Mutating a minibinder against a Bacteroides finegoldii hydrolase

The target is an alpha/beta hydrolase from Bacteroides finegoldii, possibly one domain of a longer protein. The site is a largely hydrophobic surface made of beta strands, flanking helices and a loop carrying some polar residues.

Target sequence: MPNGNPEVPVSDACEAMRYIRAHTEEWNIIPDSIGVMGSSAGGHLASTIATHASAKLRPAFQILLYPVITMEEKNAHKGSKKQFLGENPDEKLVKRYSNELQVDKRTPGAFIALSGNDQSVKPIHSENYHKALRRLGIASEMHIYSSGKHGWVYNKRPFVQRAEMMEDLENWLMTL

Starting binder, 71 residues: MDDRSDWLRIVAFVRFPDPDDADELARSLRERRPPRFKAGLVKVSDSGTAFLLASRRSNISELVEAIARLI

Computed backbone of the complex, before any changes:
């Protein structure tokens, strides 16, 4: 079935990574480190690239905004899990794409931002990913804002701490 | 010194509820970019849209502004 096959979205994301690397001359940019970014389900895809990609495609940093991370039944965002893994994924597939369980020494450092009042993608997604990174000494900066709920990109009313988040992100990017 | 030597590049995986918003934003980023900022779009079928953003480190505020328009 097209839906629930993780190879499709992961392959598309890898192709985007290859594309930017291959077209540096068109953009007149030298081919150095590339970061990934994603929000919500796109955050799962970004963190999947960060944890699963080969050394040649591995990003140098990751920016995750209210990300989906775990596919474990207790905390998973059920819609994203069904769309990405299908109706009845086996436990090996679930663990493979529960990205908090796939962090290793080569996983890039992260900027993570989320709302503590998110009822769609529970904050525990980001909290456990941050802990996994920190256990291995990997730089991880995490900001939990008191408002904004889920889906800042999809919400026409901006969350009141948006300017603070953008300043935090700018400061973090300057450390790279 | 090569002007390309101090760039940051980001691949941003973003979903828009209305795909026309993604196309309009991509056009806007490409058409009004300062010389030290580049933007591109790669269609990523069922996973949404990948925005390709790049800026010089000395111009990082343009990268942050582009990210702000994605969220």
């Amino acid at each position: 079935m097209p839906n629930g096959n993780p190879e499709v979205p992961v392959s598309d994301a890898c192709e985007a990574m290859r594309y930017i690397r291959a077209h540096t001359e068109e953009w007149n940019i030298i081919p150095d480190s590339i970061g990934v970014m994603g929000s919500s389900a796109g955050g799962h895809l970004a963190s999947t690239i960060a944890t699963h990609a080969s050394a040649k495609l591995r990003p140098a940093f990751q920016i995750l905004l209210y990300p989906v991370i775990t596919m474990e039944e207790k905390n998973a965002h059920k819609g994203s899990k069904k769309q990405f893994l299908g109706e009845n994924p086996d436990e090996k597939l679930v663990k493979r794409y529960s990205n908090e369980l796939q962090v290793d020494k080569r996983t890039p450092g992260a900027f993570i931002a989320l709302s503590g009042n998110d009822q769609s993608v529970k904050p525990i997604h980001s909290e456990n990913y941050h802990k996994a990174l920190r256990r291995l000494g990997i730089a991880s900066e995490m900001h939990i804002y008191s408002s904004g709920k889920h889906g800042w990109v999809y919400n026409k009313r901006p969350f009141v701490q948006r300017a603070e988040m953008m300043e935090d992100l700018e400061n973090w990017l300057m450390t790279l | 010194m090569d002007d390309r030597s101090d760039w940051l590049r980001i691949v941003a995986f973003v979903r828009f509820p209305d795909p026309d918003d993604a196309d309009e934003l991509a056009r806007s980023l490409r058409e009004r970019r300062p010389p030290r900022f580049k933007a591109g779009l790669v269609k990523v079928s069922d996973s949404g849209t990948a925005f390709l953003l790049a800026s010089r480190r000395s111009n990082i505020s343009e990268l942050v502004e582009a990210i702000a328009r994605l969220i």

The binder's first strand pairs with the target backbone at G35 and M37. Its other strands face the helix around target Y19 and I20, and its second helix lies along target M166 to M174. All structures and changes in binding described here are predictions, and none is measured. Mutations are always in the binder, and each mutant is made from the baseline, the best design so far.

The first mutant combines S5L, R9Q, I10M and P17M. Its predicted binding trails the baseline's by a wide margin, with no reliable pose. In the baseline, first-strand residues R9 and I10 meet the target at I20, I29, P31 and I34, and at F61, respectively. Loop residues S5 and P17 only graze it. Replacing strand-friendly isoleucine with flexible methionine may loosen the pairing, but no one mutation can be blamed.

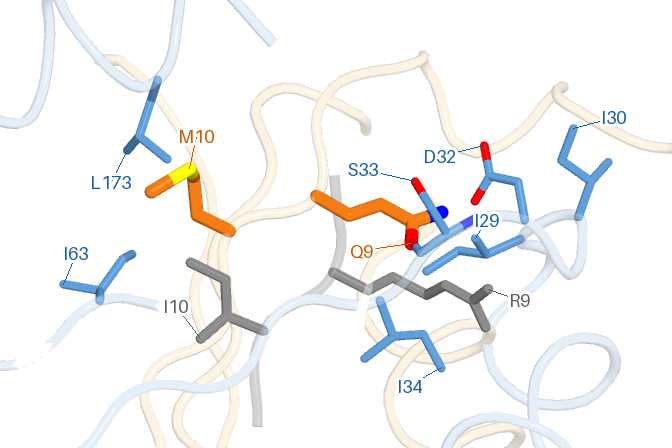
R9Q and I10M overlaid on the earlier pose near target I29, I34 and I63, with old side chains gray, new ones orange and target residues blue. The close-ups each come from a single predicted structure, whose polar contacts are dashed; only those that persist from model to model count as bonds in the text.

Next come R4M and A54V. The model suggests that they leave affinity far lower than before, and it cannot place the mutant with confidence. Binder R4 lies in a loop against target N28 to I30, and A54, on the third strand, meets target W27. Valine's branch might crowd that ring, though the effect of R4M cannot be separated out.

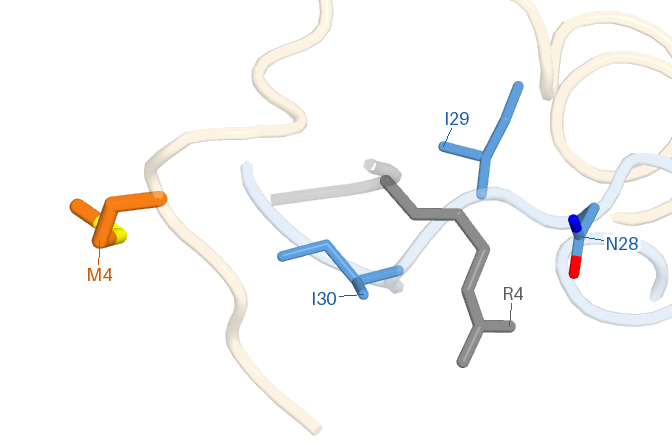
R4M overlaid on the earlier pose beside target N28, I29 and I30.

Applied alone, R9N is predicted to be roughly neutral for binding. Asparagine gives up target I20 and P31, but keeps I29, I34 and the backbone hydrogen bond to G35, and adds a hydrogen bond to S33. The new polar contact plausibly offsets the shorter reach. The baseline keeps R9.

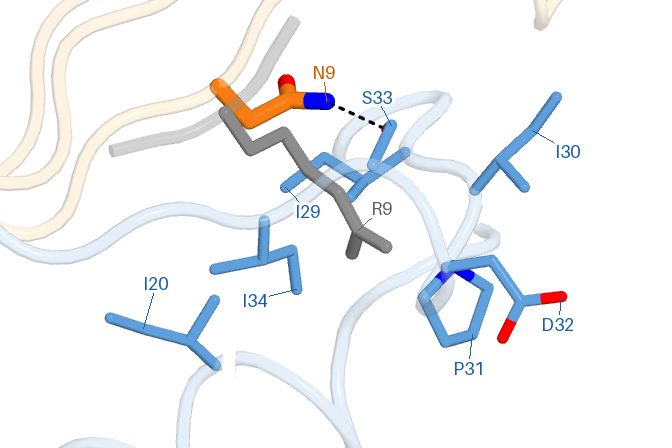
R9N among target I20, I29, P31, S33 and I34.

With L8M and F13S, predicted affinity goes down sharply. Binder L8 rests on target F61, while F13 nestles among target A13, V36, L45 and A46 and pairs its backbone with M37. The mutant adopts another pose, where neither new residue holds a steady contact. Serine cannot fill the space of a phenyl ring, a likely cause, although L8M may contribute.

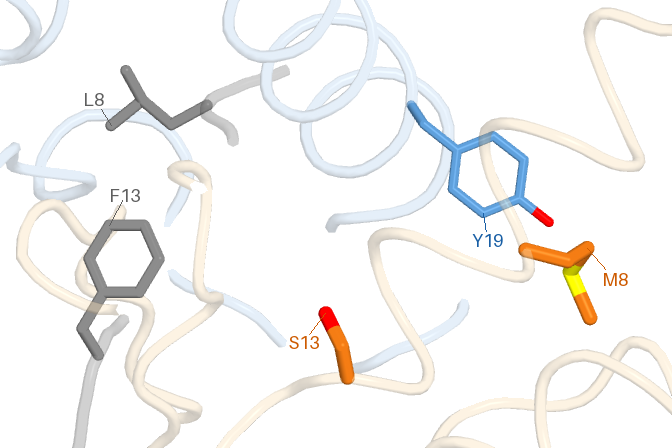
F13S and L8M, with the old binder overlaid on the new pose and target Y19 drawn.

Computed binding by the D2L, A12F mutant falls short of the baseline's. Near the binder's N-terminus, L2 loses the faint contact D2 has with target I30. On the first strand, F12 reaches only target M37, as alanine already does. The larger ring finds no new partner, and the mixed gains and losses elsewhere offer no clear explanation.

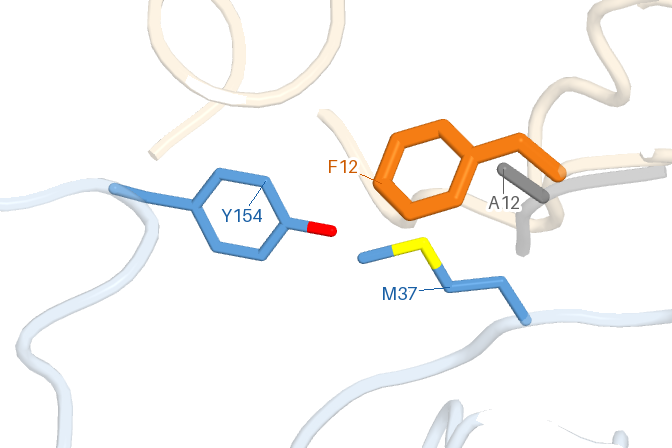
A12F beside target M37 and Y154.

The model suggests that R4F with I10M leaves affinity much lower, without a dependable pose. These replace the binder residues facing target N28 to I30 and F61. I10M has now appeared in two poor mutants, which hints at a preference for isoleucine, but it is never tested alone.

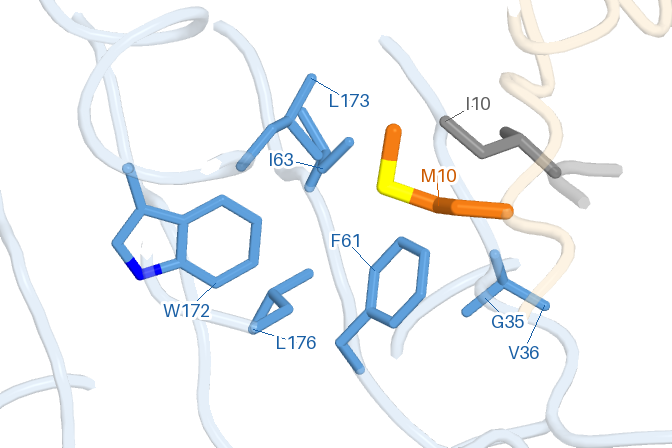
I10M overlaid on the earlier pose near target V36, F61, I63 and L173.

Together, R4Q and A39D are predicted to be highly detrimental, and the pose is again uncertain. Glutamine removes the charge beside the target's N28 to I30 loop. Binder A39, on the second strand, only brushes target W27. An aspartate there could be costly, since it suits strands poorly and prefers water to a nonpolar neighbor.

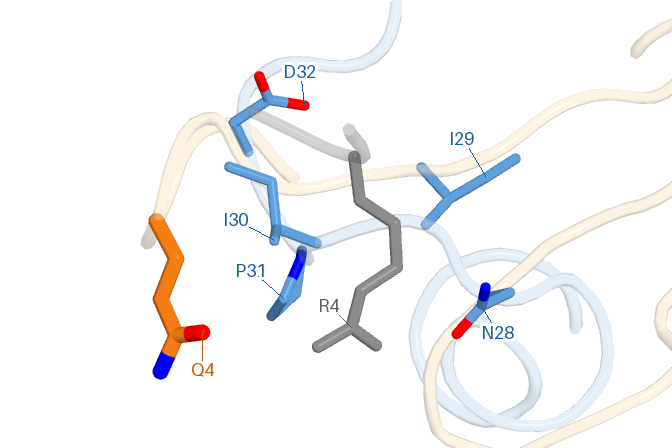
R4Q overlaid on the earlier pose along target N28 to D32.

For A50L, predicted affinity drops steeply, and no trustworthy complex emerges. Binder A50 sits on the third strand, just within reach of target A16. This mutation stands alone, so the loss belongs to it. There is probably too little room for leucine, either against the target helix or within the binder's fold.

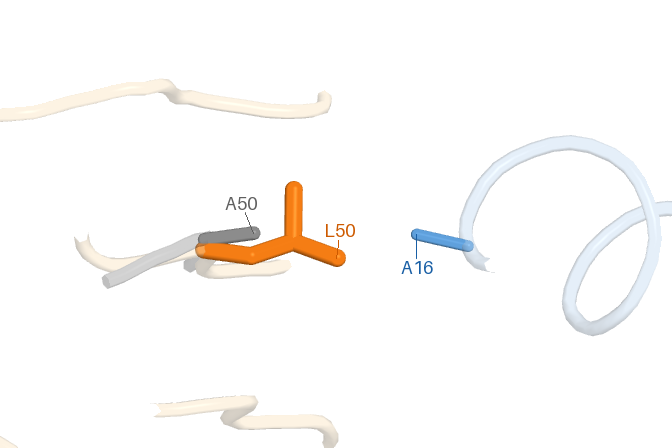
A50L next to target A16.

Modelled binding by the F13L, P17M mutant lags far behind the baseline's, with no settled pose. Leucine stays hydrophobic but is smaller than the ring lodged by target A13, L45 and A46, so it may underfill that space. Binder P17 hardly meets target Y154, yet its rigidity could shape the loop after the first strand. Either mutation could be responsible.

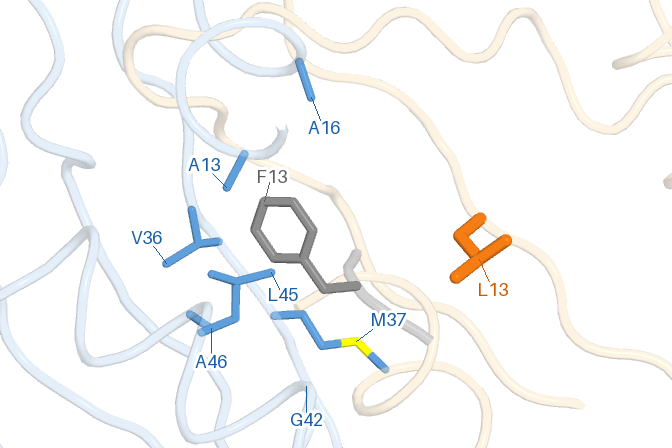
F13L overlaid on the earlier pose among target A13, V36, L45 and A46.

The next mutant carries P17R, V42W, I67M and I71P. The model suggests a large fall in affinity and offers no firm pose. In the baseline, second-strand V42 meets target Y19, helical I67 meets target M37 and L169, and terminal I71 meets target L65 and V153. Tryptophan may be too bulky and proline too short to preserve that fit, but the causes are entangled.

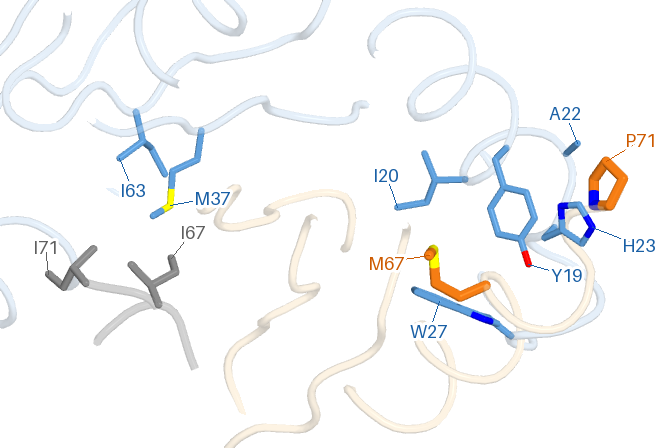
I71P and I67M overlaid on the earlier pose, with target Y19, W27, M37 and I63 among the residues drawn.

The set W7R, P17D, I60V and L70F is predicted to be very harmful to binding, leaving the pose unresolved. Arginine puts a charge where first-strand W7 covers target I29. On the second helix, valine shortens the side chain facing target E170, L173 and M174, and phenylalanine enlarges one that skims target M37. Every mutant replacing binder P17 has fared badly, though always with other mutations present.

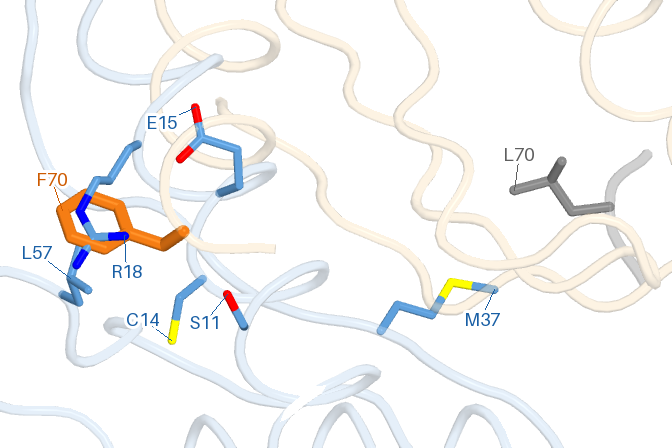
L70F overlaid on the earlier pose near target C14, R18 and M37.

With R4P, K43Q, G48L and A68L, predicted affinity goes up. In place of alanine's backbone hydrogen bond to target R162, helical L68 keeps M166 and reaches Y154 and M165, good nonpolar partners for leucine. Binder P4 retains target I30 while letting go of N28 and I29, so arginine is evidently not essential there. On the strands, Q43 has no steady contact, like the lysine before it, and L48 newly grazes target L45. A68L looks the likeliest contributor but is not isolated. All four mutations enter the baseline.

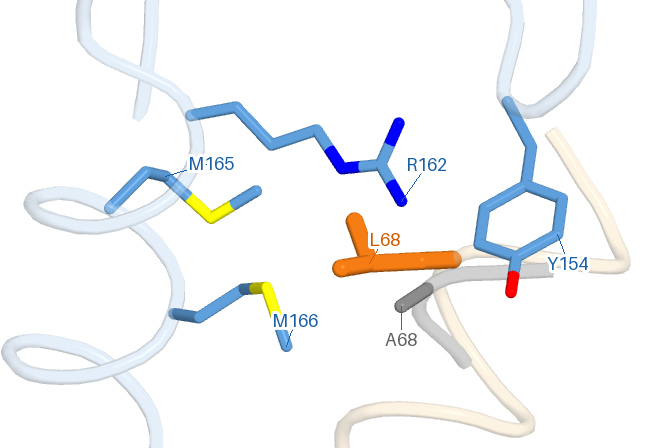
A68L among target Y154, R162, M165 and M166.

Predicted binding by the I71L mutant surpasses that of the new baseline. The binder's last residue keeps target L65 and exchanges S39 for W152. Leucine branches farther from the backbone than isoleucine, which may let it trade a small polar neighbor for a broad aromatic one. I71L is carried forward.

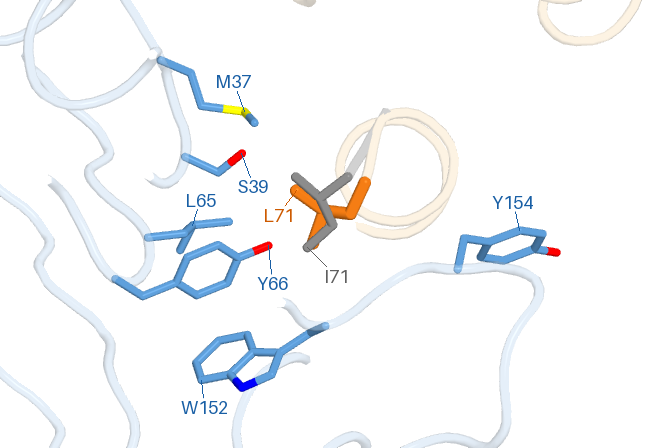
I71L near target S39, L65 and W152.

The model suggests that R9N with V42L leaves affinity lower than before. In this baseline, binder R9 forms a salt bridge with target D32 and hydrogen bonds to the backbone of I30 and S33. Asparagine retains only target I29 and the G35 pairing. Binder L42 keeps target Y19 but swaps I20 and W27 for A16. R9N was neutral when there was no salt bridge to lose, so it may cost more now, though V42L could also explain the decline.

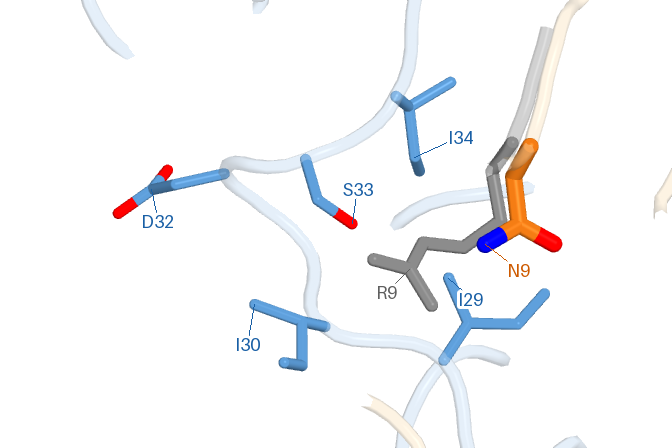
R9N against target I29, I30, D32, S33 and I34.

Applied to this binder, L41T and S61P are predicted to be beneficial. Second-strand T41 touches target W27 as lightly as leucine does. Early in the second helix, P61 settles against target E170, which serine only skims. Proline can steady a helix's first turn and threonine favors strands, so either may help organize the binder. Elsewhere binder I10 gains target M37 and V44 gains target A13, while some contacts fade, including binder L71 with target L65. Both mutations join the baseline.

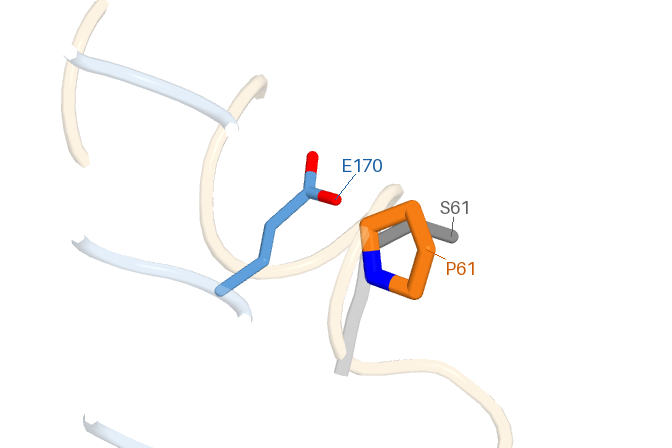
S61P beside target E170.

For R15P, predicted affinity goes down. Neither residue at this first-strand position contacts the target steadily, yet the salt bridge from binder R9 to target D32 disappears. Proline lacks a backbone NH and may distort the strand, an indirect effect that the contacts cannot confirm. The baseline keeps R15.

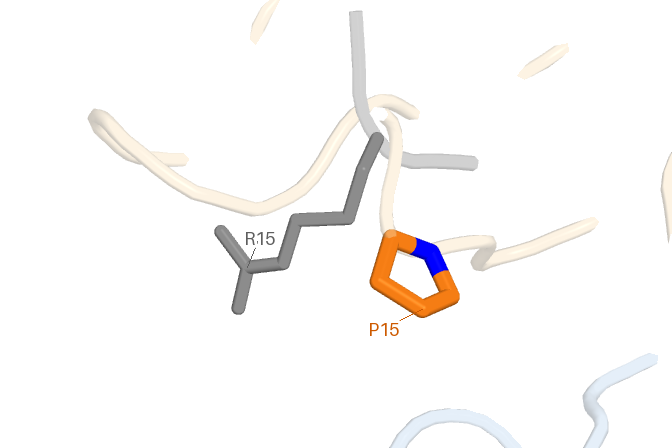
R15P, with no target residue close enough to draw.

The best design carries R4P, L41T, K43Q, G48L, S61P, A68L and I71L. It is predicted to bind far better than the starting binder, with a confidently modelled interface.

Final binder: MDDPSDWLRIVAFVRFPDPDDADELARSLRERRPPRFKAGTVQVSDSLTAFLLASRRSNIPELVEAILRLL

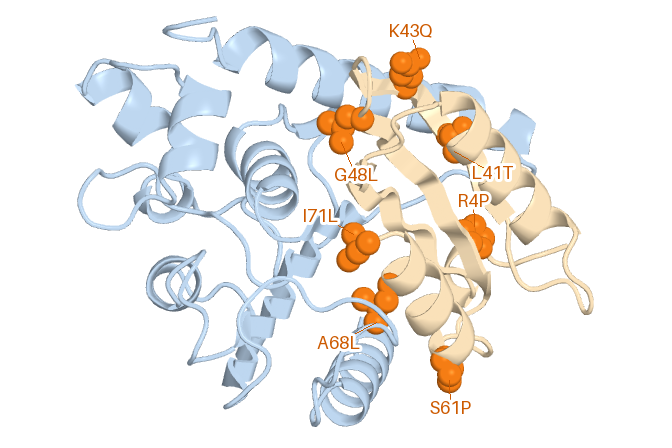
The whole final complex, with the target pale blue, the binder pale orange and side chains that differ from the start as orange spheres.

For this target, the predictions favor a binder strand whose residues 9, 11 and 13 pair with the backbone of target G35 and M37. Along it, they favor arginine at 9 for target D32, branched hydrophobes at 10 and 11 for target F61, M17 and I20, and phenylalanine at 13 beside target L45 and I49. Binder V42, V44 and L52 cover the target's D12 to I20 helix with modest nonpolar side chains. On the binder's second helix, I60, V64, I67 and L68 supply aliphatic cover for target M37 and the M165 to M174 stretch, with proline accommodated at 61. Leucine is preferred to isoleucine at 71, although its contacts do not persist in the final model.

The clearest things to avoid are leucine at binder position 50 and proline at 15. Shrinking F13, enlarging A12, A54 or V42, and replacing I10 or P17 also look unfavorable in the predictions, but that evidence comes only from combined mutations.